Interviewer: The target is a nuclear transport factor 2 family protein from Sphingobacteriaceae.

Target sequence: MKQFLLSALLAASVCIPSGIAQPAKKASSPSSKTLYSTIMAMDKQVFDAYNNCDLKKFDDYFTRDVEFFHDRTGRTESRHDLMKTMKSLCESGGMRRVLVSAKVYPLDFYGALEIGTHRFYKIVNGKKQAAGSAKFINVWKHDDDKWQIARVISYDHD

Starting binder: SEAEIERQMSETRGKIIQVVKAMDEVAAAAAAAGEDDDDEDSESAKRRRALMNELIPLLLYLAKKLPELDELQ

The two are predicted to dock like this:
Amino acid sequence: MKQFLLSALLAASVCIPSGIAQPAKKASSPSSKTLYSTIMAMDKQVFDAYNNCDLKKFDDYFTRDVEFFHDRTGRTESRHDLMKTMKSLCESGGMRRVLVSAKVYPLDFYGALEIGTHRFYKIVNGKKQAAGSAKFINVWKHDDDKWQIARVISYDHD
Amino acid sequence: SEAEIERQMSETRGKIIQVVKAMDEVAAAAAAAGEDDDDEDSESAKRRRALMNELIPLLLYLAKKLPELDELQ
């Protein structure tokens, strides 16, 4: 009876250590497919807010200290500048952004890089009017289950 | 070569992580000091812009090199 109970405890102990030792790769960052889907969902939400002129929701997707660099002007814009521009844009009928393509890369323990191309248009007299295109880089910060854009590079404008 | 491109990209990603962590430290220190987020002439704002100037070429370098790596695969 005592040997049977000891054998059962040893079997349970051996299984527990073996199970723990096996998942060395499970401690790694999320797969690129999972991260890609996450950032594409975040990109959609922030730019749905942009496209609908939901300024409060749009603002929530940026860090307090976010900065934007535009290669065309060489100017770096603050969060304050971004929100002033967005308010003015929405008062003048808004702008529509379309994501053309993006690739997503991890920034280990910080967040992610999103690198892609997007286009802009306005609706004028019921018709789409092209308003430019550019390449972009978004630095996404992941903090307390929240994703926010911390830095933006806009380049190769057409 | 593919191996050299991968090494350069890994090194550049490491530098990017260092810069963005430094930006977070500047933001945290400014918040602890009660600084106005809109004060673009503060010492924290000047430090943030300097870090942004370090970050821009690193990000553009990665964006340039990624198509080269994809083509090699």
């Amino acid at each position: 009876m005592k040997q049977f109970l000891l054998s059962a405890l040893l079997a349970a102990s051996v299984c527990i250590p073996s199970g723990i030792a096996q998942p060395a790769k499970k401690a790694s960052s999320p797969s690129s497919k999972t991260l890609y889907s996450t950032i594409m969902a975040m990109d959609k939400q922030v730019f749905d807010a942009y496209n609908n002129c939901d300024l409060k929701k749009f603002d929530d997707y940026f860090t307090r200290d976010v900065e934007f660099f535009h290669d065309r002007t060489g100017r770096t814009e603050s969060r304050h500048d971004l929100m002033k521009t967005m308010k003015s844009l929405c008062e003048s009928g808004g702008m529509r952004r379309v994501l053309v393509s993006a690739k997503v890369y991890p920034l280990d323990f910080y967040g992610a890089l999103e690198i892609g191309t997007h286009r802009f248009y306005k609706i004028v007299n019921g018709k789409k009017q092209a308003a430019g295109s550019a390449k972009f880089i978004n630095v996404w910060k992941h903090d307390d289950d929240k994703w926010q854009i911390a830095r933006v590079i806009s380049y190769d404008h057409d | 070569s593919e191996a050299e491109i991968e090494r350069q990209m890994s090194e550049t990603r490491g530098k990017i992580i260092q810069v963005v962590k430094a930006m977070d430290e500047v933001a945290a220190a400014a918040a602890a000091a009660g600084e106005d987020d809109d004060d673009e002439d503060s010492e924290s704002a000047k430090r943030r812009r300097a870090l942004m100037n370090e970050l821009i070429p690193l990000l553009l370098y990665l964006a340039k090199k990624l198509p080269e790596l994809d083509e090699l695969q």

Designer: Every structure and binding effect here is a computer prediction, not a measurement.

Interviewer: The first candidate is D37P+L59F+L66M. The binder's loop residue D37 forms a salt bridge with target R64. On helix 2, L59 nestles against target L113, I137, V139 and I153, and L66 against Y105. What happens?

Designer: It is a far poorer predicted binder, with no reliable placement on the target. A lost charge pair or crowding at 59 could contribute, but the edits can't be separated.

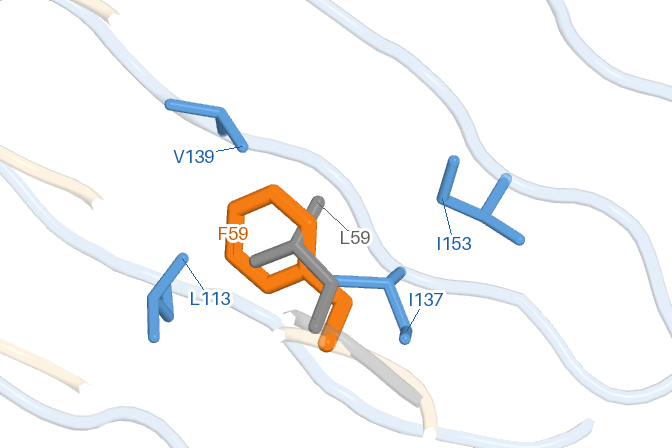
L59F laid onto the starting pose near target L113, I137, V139 and I153, with the old side chain gray, the new one orange and target residues blue. The close-ups each come from a single predicted structure, whose polar contacts are dashed; the discussion ignores those that don't recur across predictions.

Interviewer: And R48A? That helix 2 arginine makes a salt bridge with target E67.

Designer: It is predicted to weaken binding. Alanine only grazes E67, and probably lacks the reach and charge this acidic spot favors.

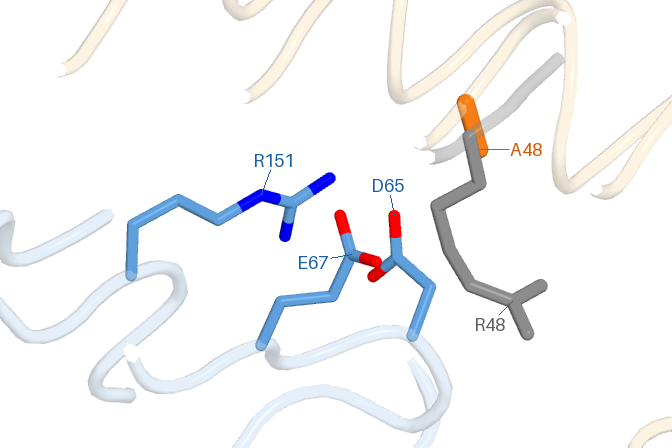
R48A with target D65, E67 and R151.

Interviewer: Next is I16L+L66I. I16, on helix 1, rests against target L107, and L66 against Y105.

Designer: This underperforms badly in silico. Both positions keep their partners, while binder L59 loses target L113 and binder A63 gains I115. Side-chain shape may matter, but the contacts don't explain so large a drop.

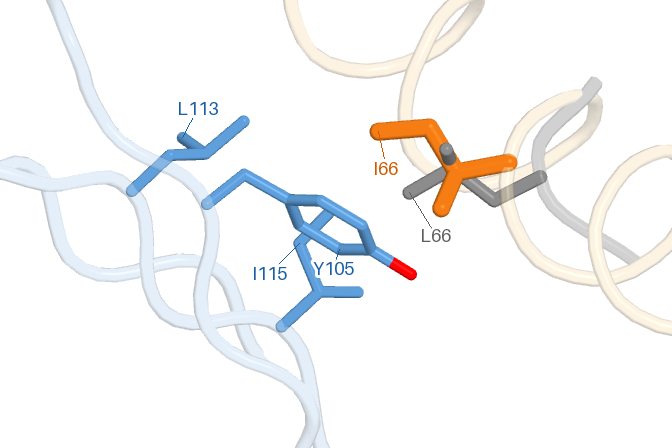
L66I with target Y105, L113 and I115.

Interviewer: What about E40K? This loop glutamate sits near target D81, also negative.

Designer: It is expected to enhance affinity and becomes the running best. K40 forms a salt bridge with D81, so turning repulsion into attraction is the likely reason. Binder D38 also gains a hydrogen bond to target H80, though it now lies near D81.

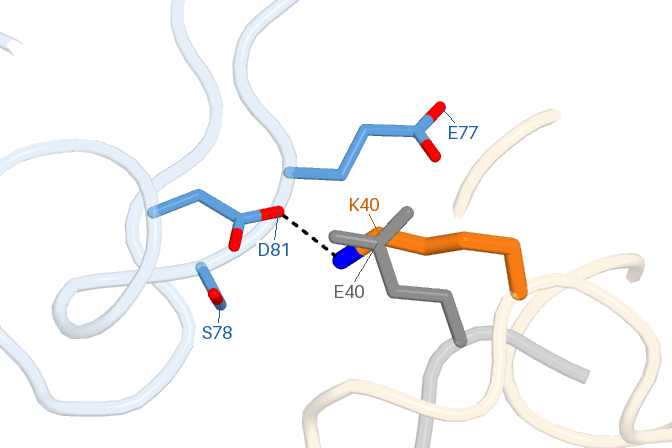
E40K with target E77, S78 and D81.

Interviewer: Now A31Q+D37W+L59Y. A31, on helix 1, has no lasting contact, D37 pairs with target R64, and L59 meets I137, V139 and I153.

Designer: It is far inferior by the score. Q31 brushes R64, W37 lies against R64 and D65 without a salt bridge, and Y59 adds L113. Tyrosine may be too bulky or polar for that greasy patch, but as with L59F, D37 changes too, so the cause is uncertain.

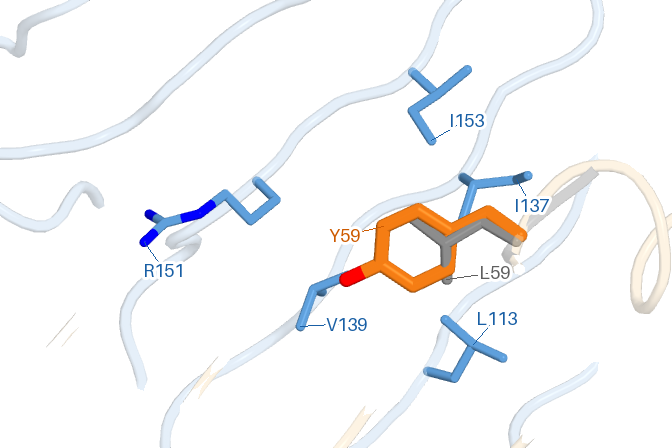
L59Y with target L113, I137, V139, R151 and I153.

Interviewer: How does I17F+K40E fare? I17, on helix 1, touches target L107 and D108, and K40 pairs with D81.

Designer: It is a poorer predicted binder. F17 moves over to target F109, and E40 holds no partner. Undoing the helpful lysine plausibly costs something, leaving phenylalanine's share unknown.

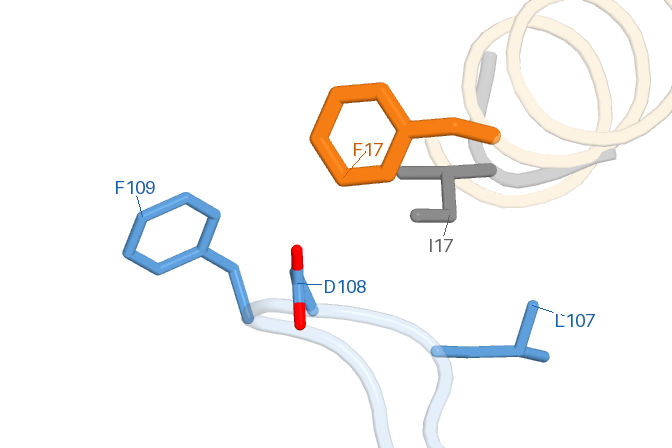
I17F with target L107, D108 and F109.

Interviewer: Then R49E, where helix 2 has a salt bridge to target E77?

Designer: Predicted binding is essentially unchanged, and the running best stays. The bridge goes, as does binder N53's hydrogen bond to target R75. Perhaps water readily replaces these partners.

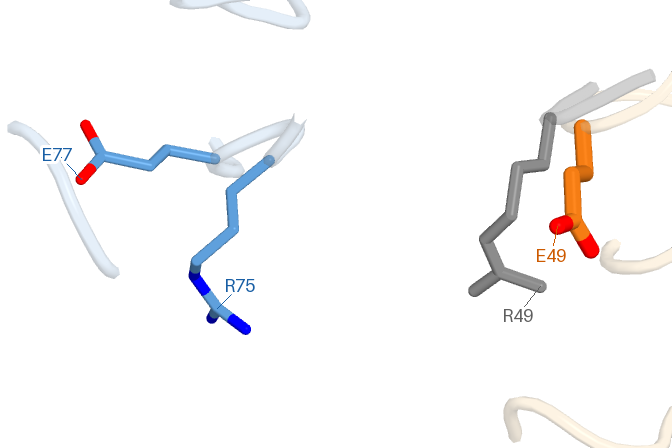
R49E with target R75 and E77.

Interviewer: What of D24P? This helix 1 aspartate pairs with target K141 and lies near the like-charged D65.

Designer: That is expected to reduce affinity. P24 scarcely reaches K141. Proline removes the charge and tends to disrupt helices, and either could be responsible.

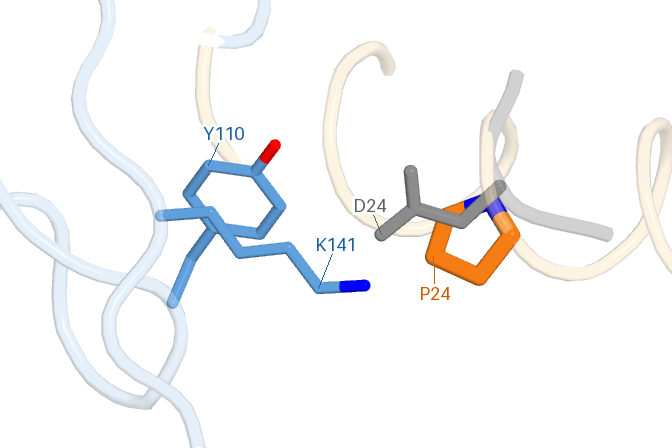
D24P with target Y110 and K141.

Interviewer: Next, I17V+V20L on helix 1. I17 contacts target L107 and D108, and V20 contacts Y110.

Designer: The pair outperforms in silico and is carried forward. V17 touches L107 and Y110, L20 extends to V139 while keeping Y110, and binder K21 hydrogen-bonds to the backbone of target F109. The hydrophobic surfaces probably fit better, though neither edit can claim that alone.

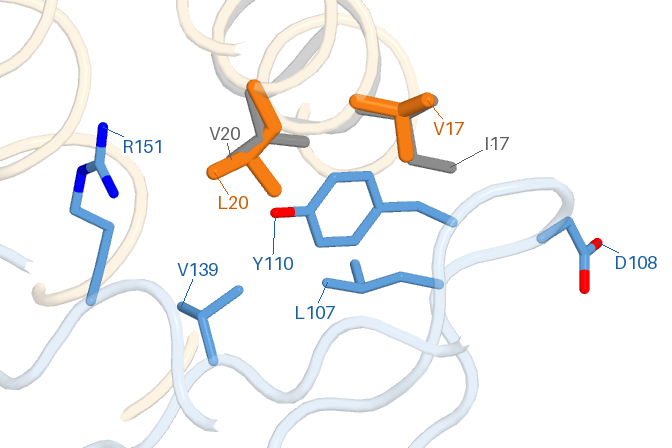
I17V+V20L with target L107, D108, Y110, V139 and R151.

Interviewer: And M23Q? That helix 1 methionine leans on target R151.

Designer: It is level by the score, so M23 stays. Glutamine keeps the contact and hydrogen-bonds to target E67 and R151. Those bonds may only repay the cost of shedding water.

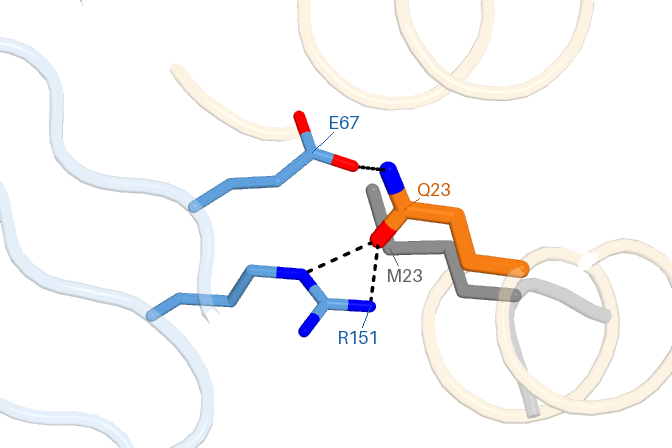
M23Q with target E67 and R151.

Interviewer: Now D38Q. The loop aspartate hydrogen-bonds to target H80 and sits near D81.

Designer: Expected affinity hardly moves, and the edit isn't kept. Q38 retains the bond and removes the like-charge pairing, suggesting that repulsion is mild.

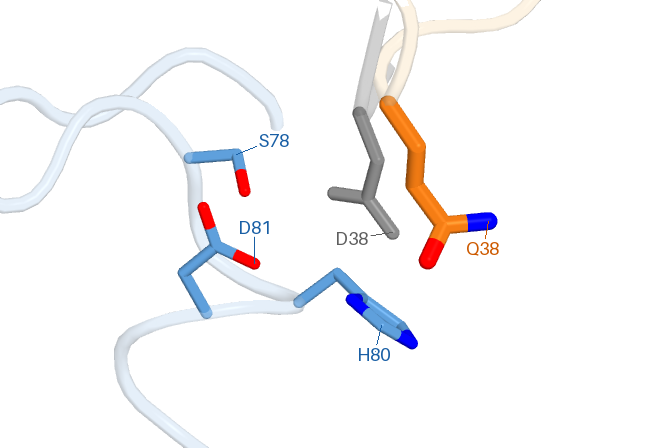
D38Q with target S78, H80 and D81.

Interviewer: What about E2A+M23Q+D38Q? E2, early in helix 1, has no regular partner, while M23 meets target R151 and D38 meets H80.

Designer: It is a comparable predicted binder, so nothing carries forward. A2 stays clear of the target and the glutamines make the same hydrogen bonds as before, apparently without adding up to a gain.

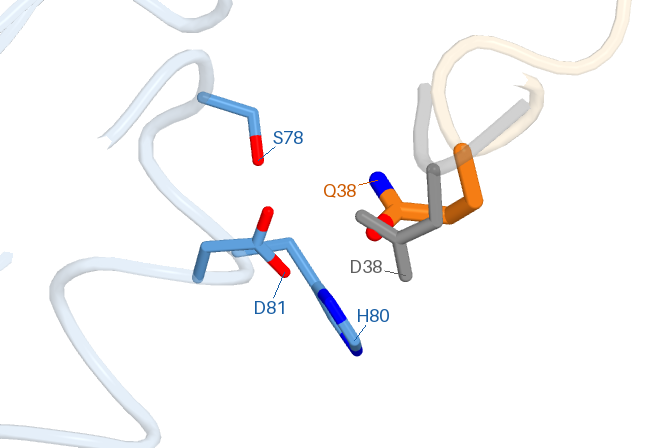
D38Q, within this combination, with target S78, H80 and D81.

Interviewer: Then A27S+A31Y+L62H. On helix 1, A27 touches target D65 and A31 skims R64. On helix 2, L62 only brushes L113 and I115.

Designer: This is predicted to strengthen binding and becomes the running best. S27 hydrogen-bonds to D65, Y31 lies along R64 and bonds to D65's backbone, and H62 settles against target Y105, L113 and I115. Binder M9 and R13 also reach Y105. Filling out loose contacts probably helps, but no single edit is isolated.

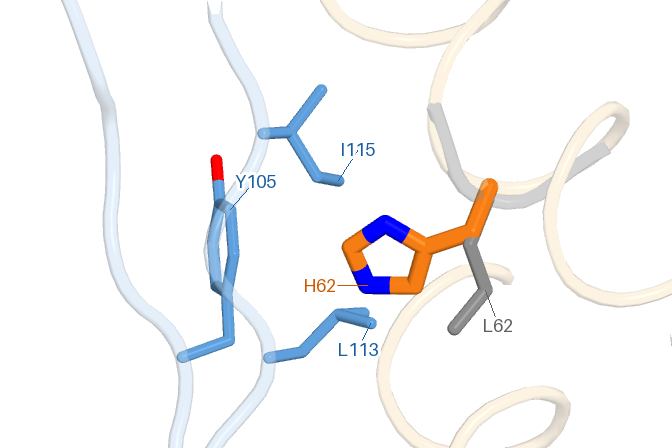
L62H with target Y105, L113 and I115.

Interviewer: Next is S27P+R48F. S27 bonds to target D65, and R48 now makes only glancing contact with D65 and E67.

Designer: It is inferior by the score. F48 lies against both acids, but P27 loses its contact, and binder Y31 loses its bond to D65. Proline may distort the helix, and a nonpolar ring may suit those acids poorly.

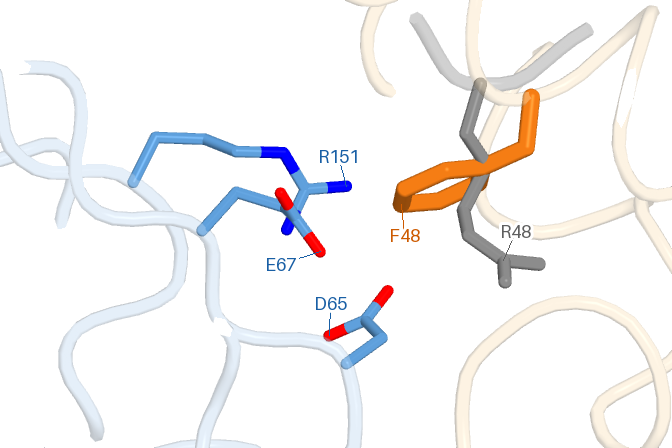
R48F with target D65, E67 and R151.

Interviewer: And L20I, where leucine meets target Y110 and V139?

Designer: It is predicted to weaken binding. I20 keeps both partners, but the binder shifts, its R13 leaving target Y105 and L107, and its V17 leaving Y110. Isoleucine branches next to the backbone, like the original valine, and that shape may fit less well.

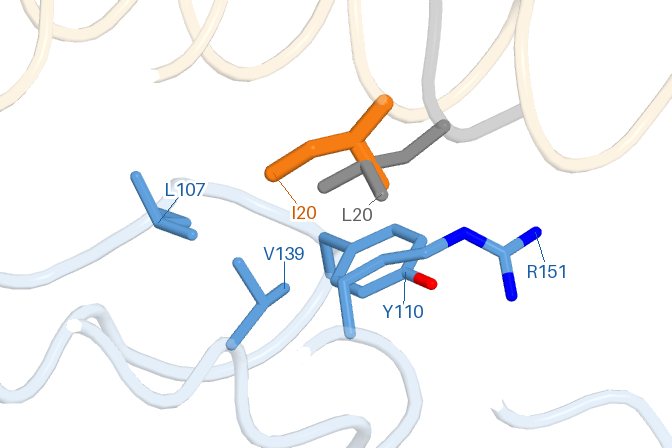
L20I with target L107, Y110, V139 and R151.

Interviewer: What does D37E do? The aspartate has its salt bridge with target R64.

Designer: It performs about the same in silico and isn't adopted. The binder repositions, and E37 touches target S78 and H80 instead, so the bridge seems replaceable.

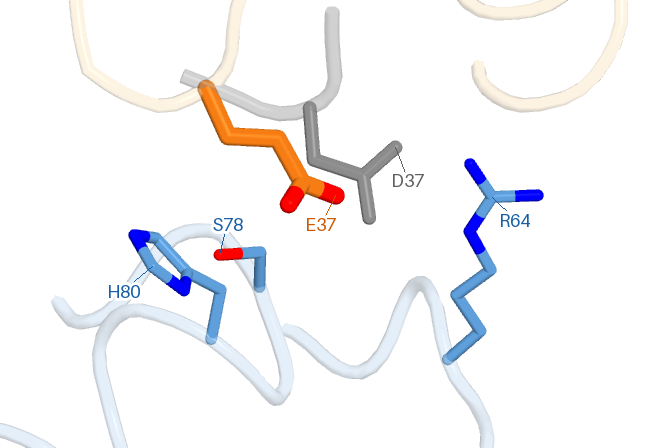
D37E with target R64, S78 and H80.

Interviewer: And M23Q+D37E, changing the residues that meet target R151 and R64?

Designer: The score is similar, and the running best stands. Q23 again bonds to target E67 and R151, and here E37 keeps the R64 bridge. Binder Y31 loses its bond to D65, so gains and losses may cancel.

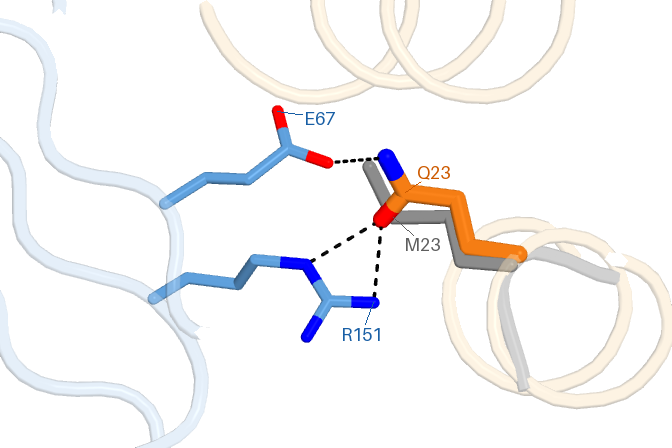
M23Q with target E67 and R151.

Interviewer: Now Y31F+E43D+A63E. Y31 contacts target R64 and D65's backbone. On helix 2, E43 has no lasting partner, and A63 touches target I115 and I137.

Designer: No real change in affinity is expected, so these aren't kept. F31 rests against R64 and D65 without the hydrogen bond, and D43 remains unengaged. E63 adds target Y155 and a salt bridge with K135, while binder H62 loses I115. This may be an even trade.

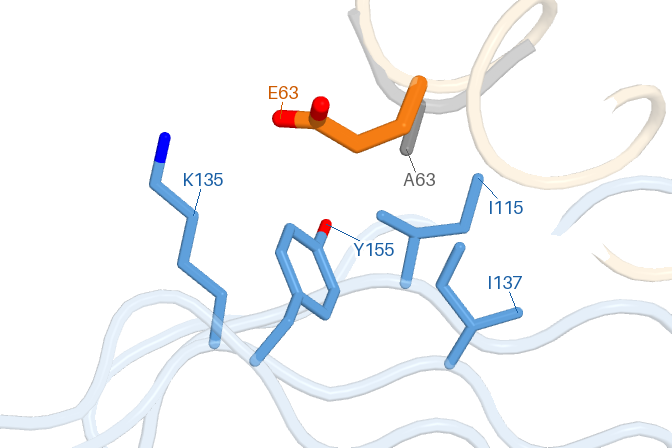
A63E with target I115, K135, I137 and Y155.

Interviewer: How about V17L? The valine sits against target L107 and Y110.

Designer: Predicted binding holds steady, and valine stays. L17 keeps both partners, though binder I16 loses L107 and binder R13 loses its bond to target P106's backbone. Either aliphatic size seems acceptable.

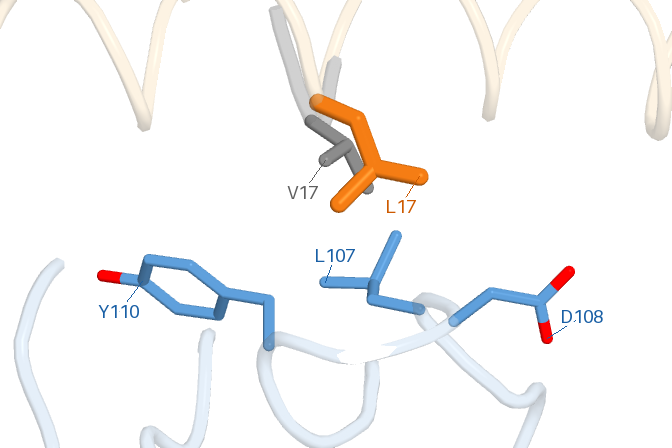
V17L with target L107, D108 and Y110.

Interviewer: Which design is best overall?

Designer: The one carrying I17V+V20L+A27S+A31Y+E40K+L62H. It is a far better predicted binder than the start, with a confidently modelled interface.

Final binder: SEAEIERQMSETRGKIVQVLKAMDEVSAAAYAAGEDDDDKDSESAKRRRALMNELIPLLLYHAKKLPELDELQ

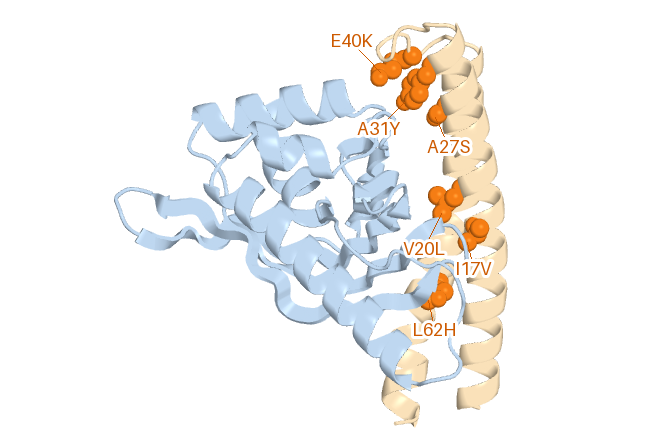
The final complex, target pale blue and binder pale orange, with side chains that differ from the start as orange spheres.

Interviewer: So what does this target want from a binder?

Designer: The predictions favor hydrophobic side chains shaped to its strands and neighboring loop. On binder helix 1, that means I16 against target L107, valine or leucine at 17, and leucine rather than isoleucine at 20, against Y110 and V139. On helix 2, it means L59 against target I137, V139 and I153, with H62 and L66 near Y105 and I115.

At polar sites, they favor binder K40 opposite target D81, D24 opposite K141, and arginine over alanine at 48, near E67. A small hydrogen-bond donor at 27 and an aromatic ring at 31 appear to suit target D65 and R64, though that evidence comes from combined edits. Binder positions 23, 38 and 49 tolerate the changes tried, as does 37 with glutamate, so an extra hydrogen bond needn't bring a predicted gain.

They argue against an acid at 40 and proline within helix 1. Aromatics at 59 and replacements for L66 also call for caution, although those appear only alongside other edits.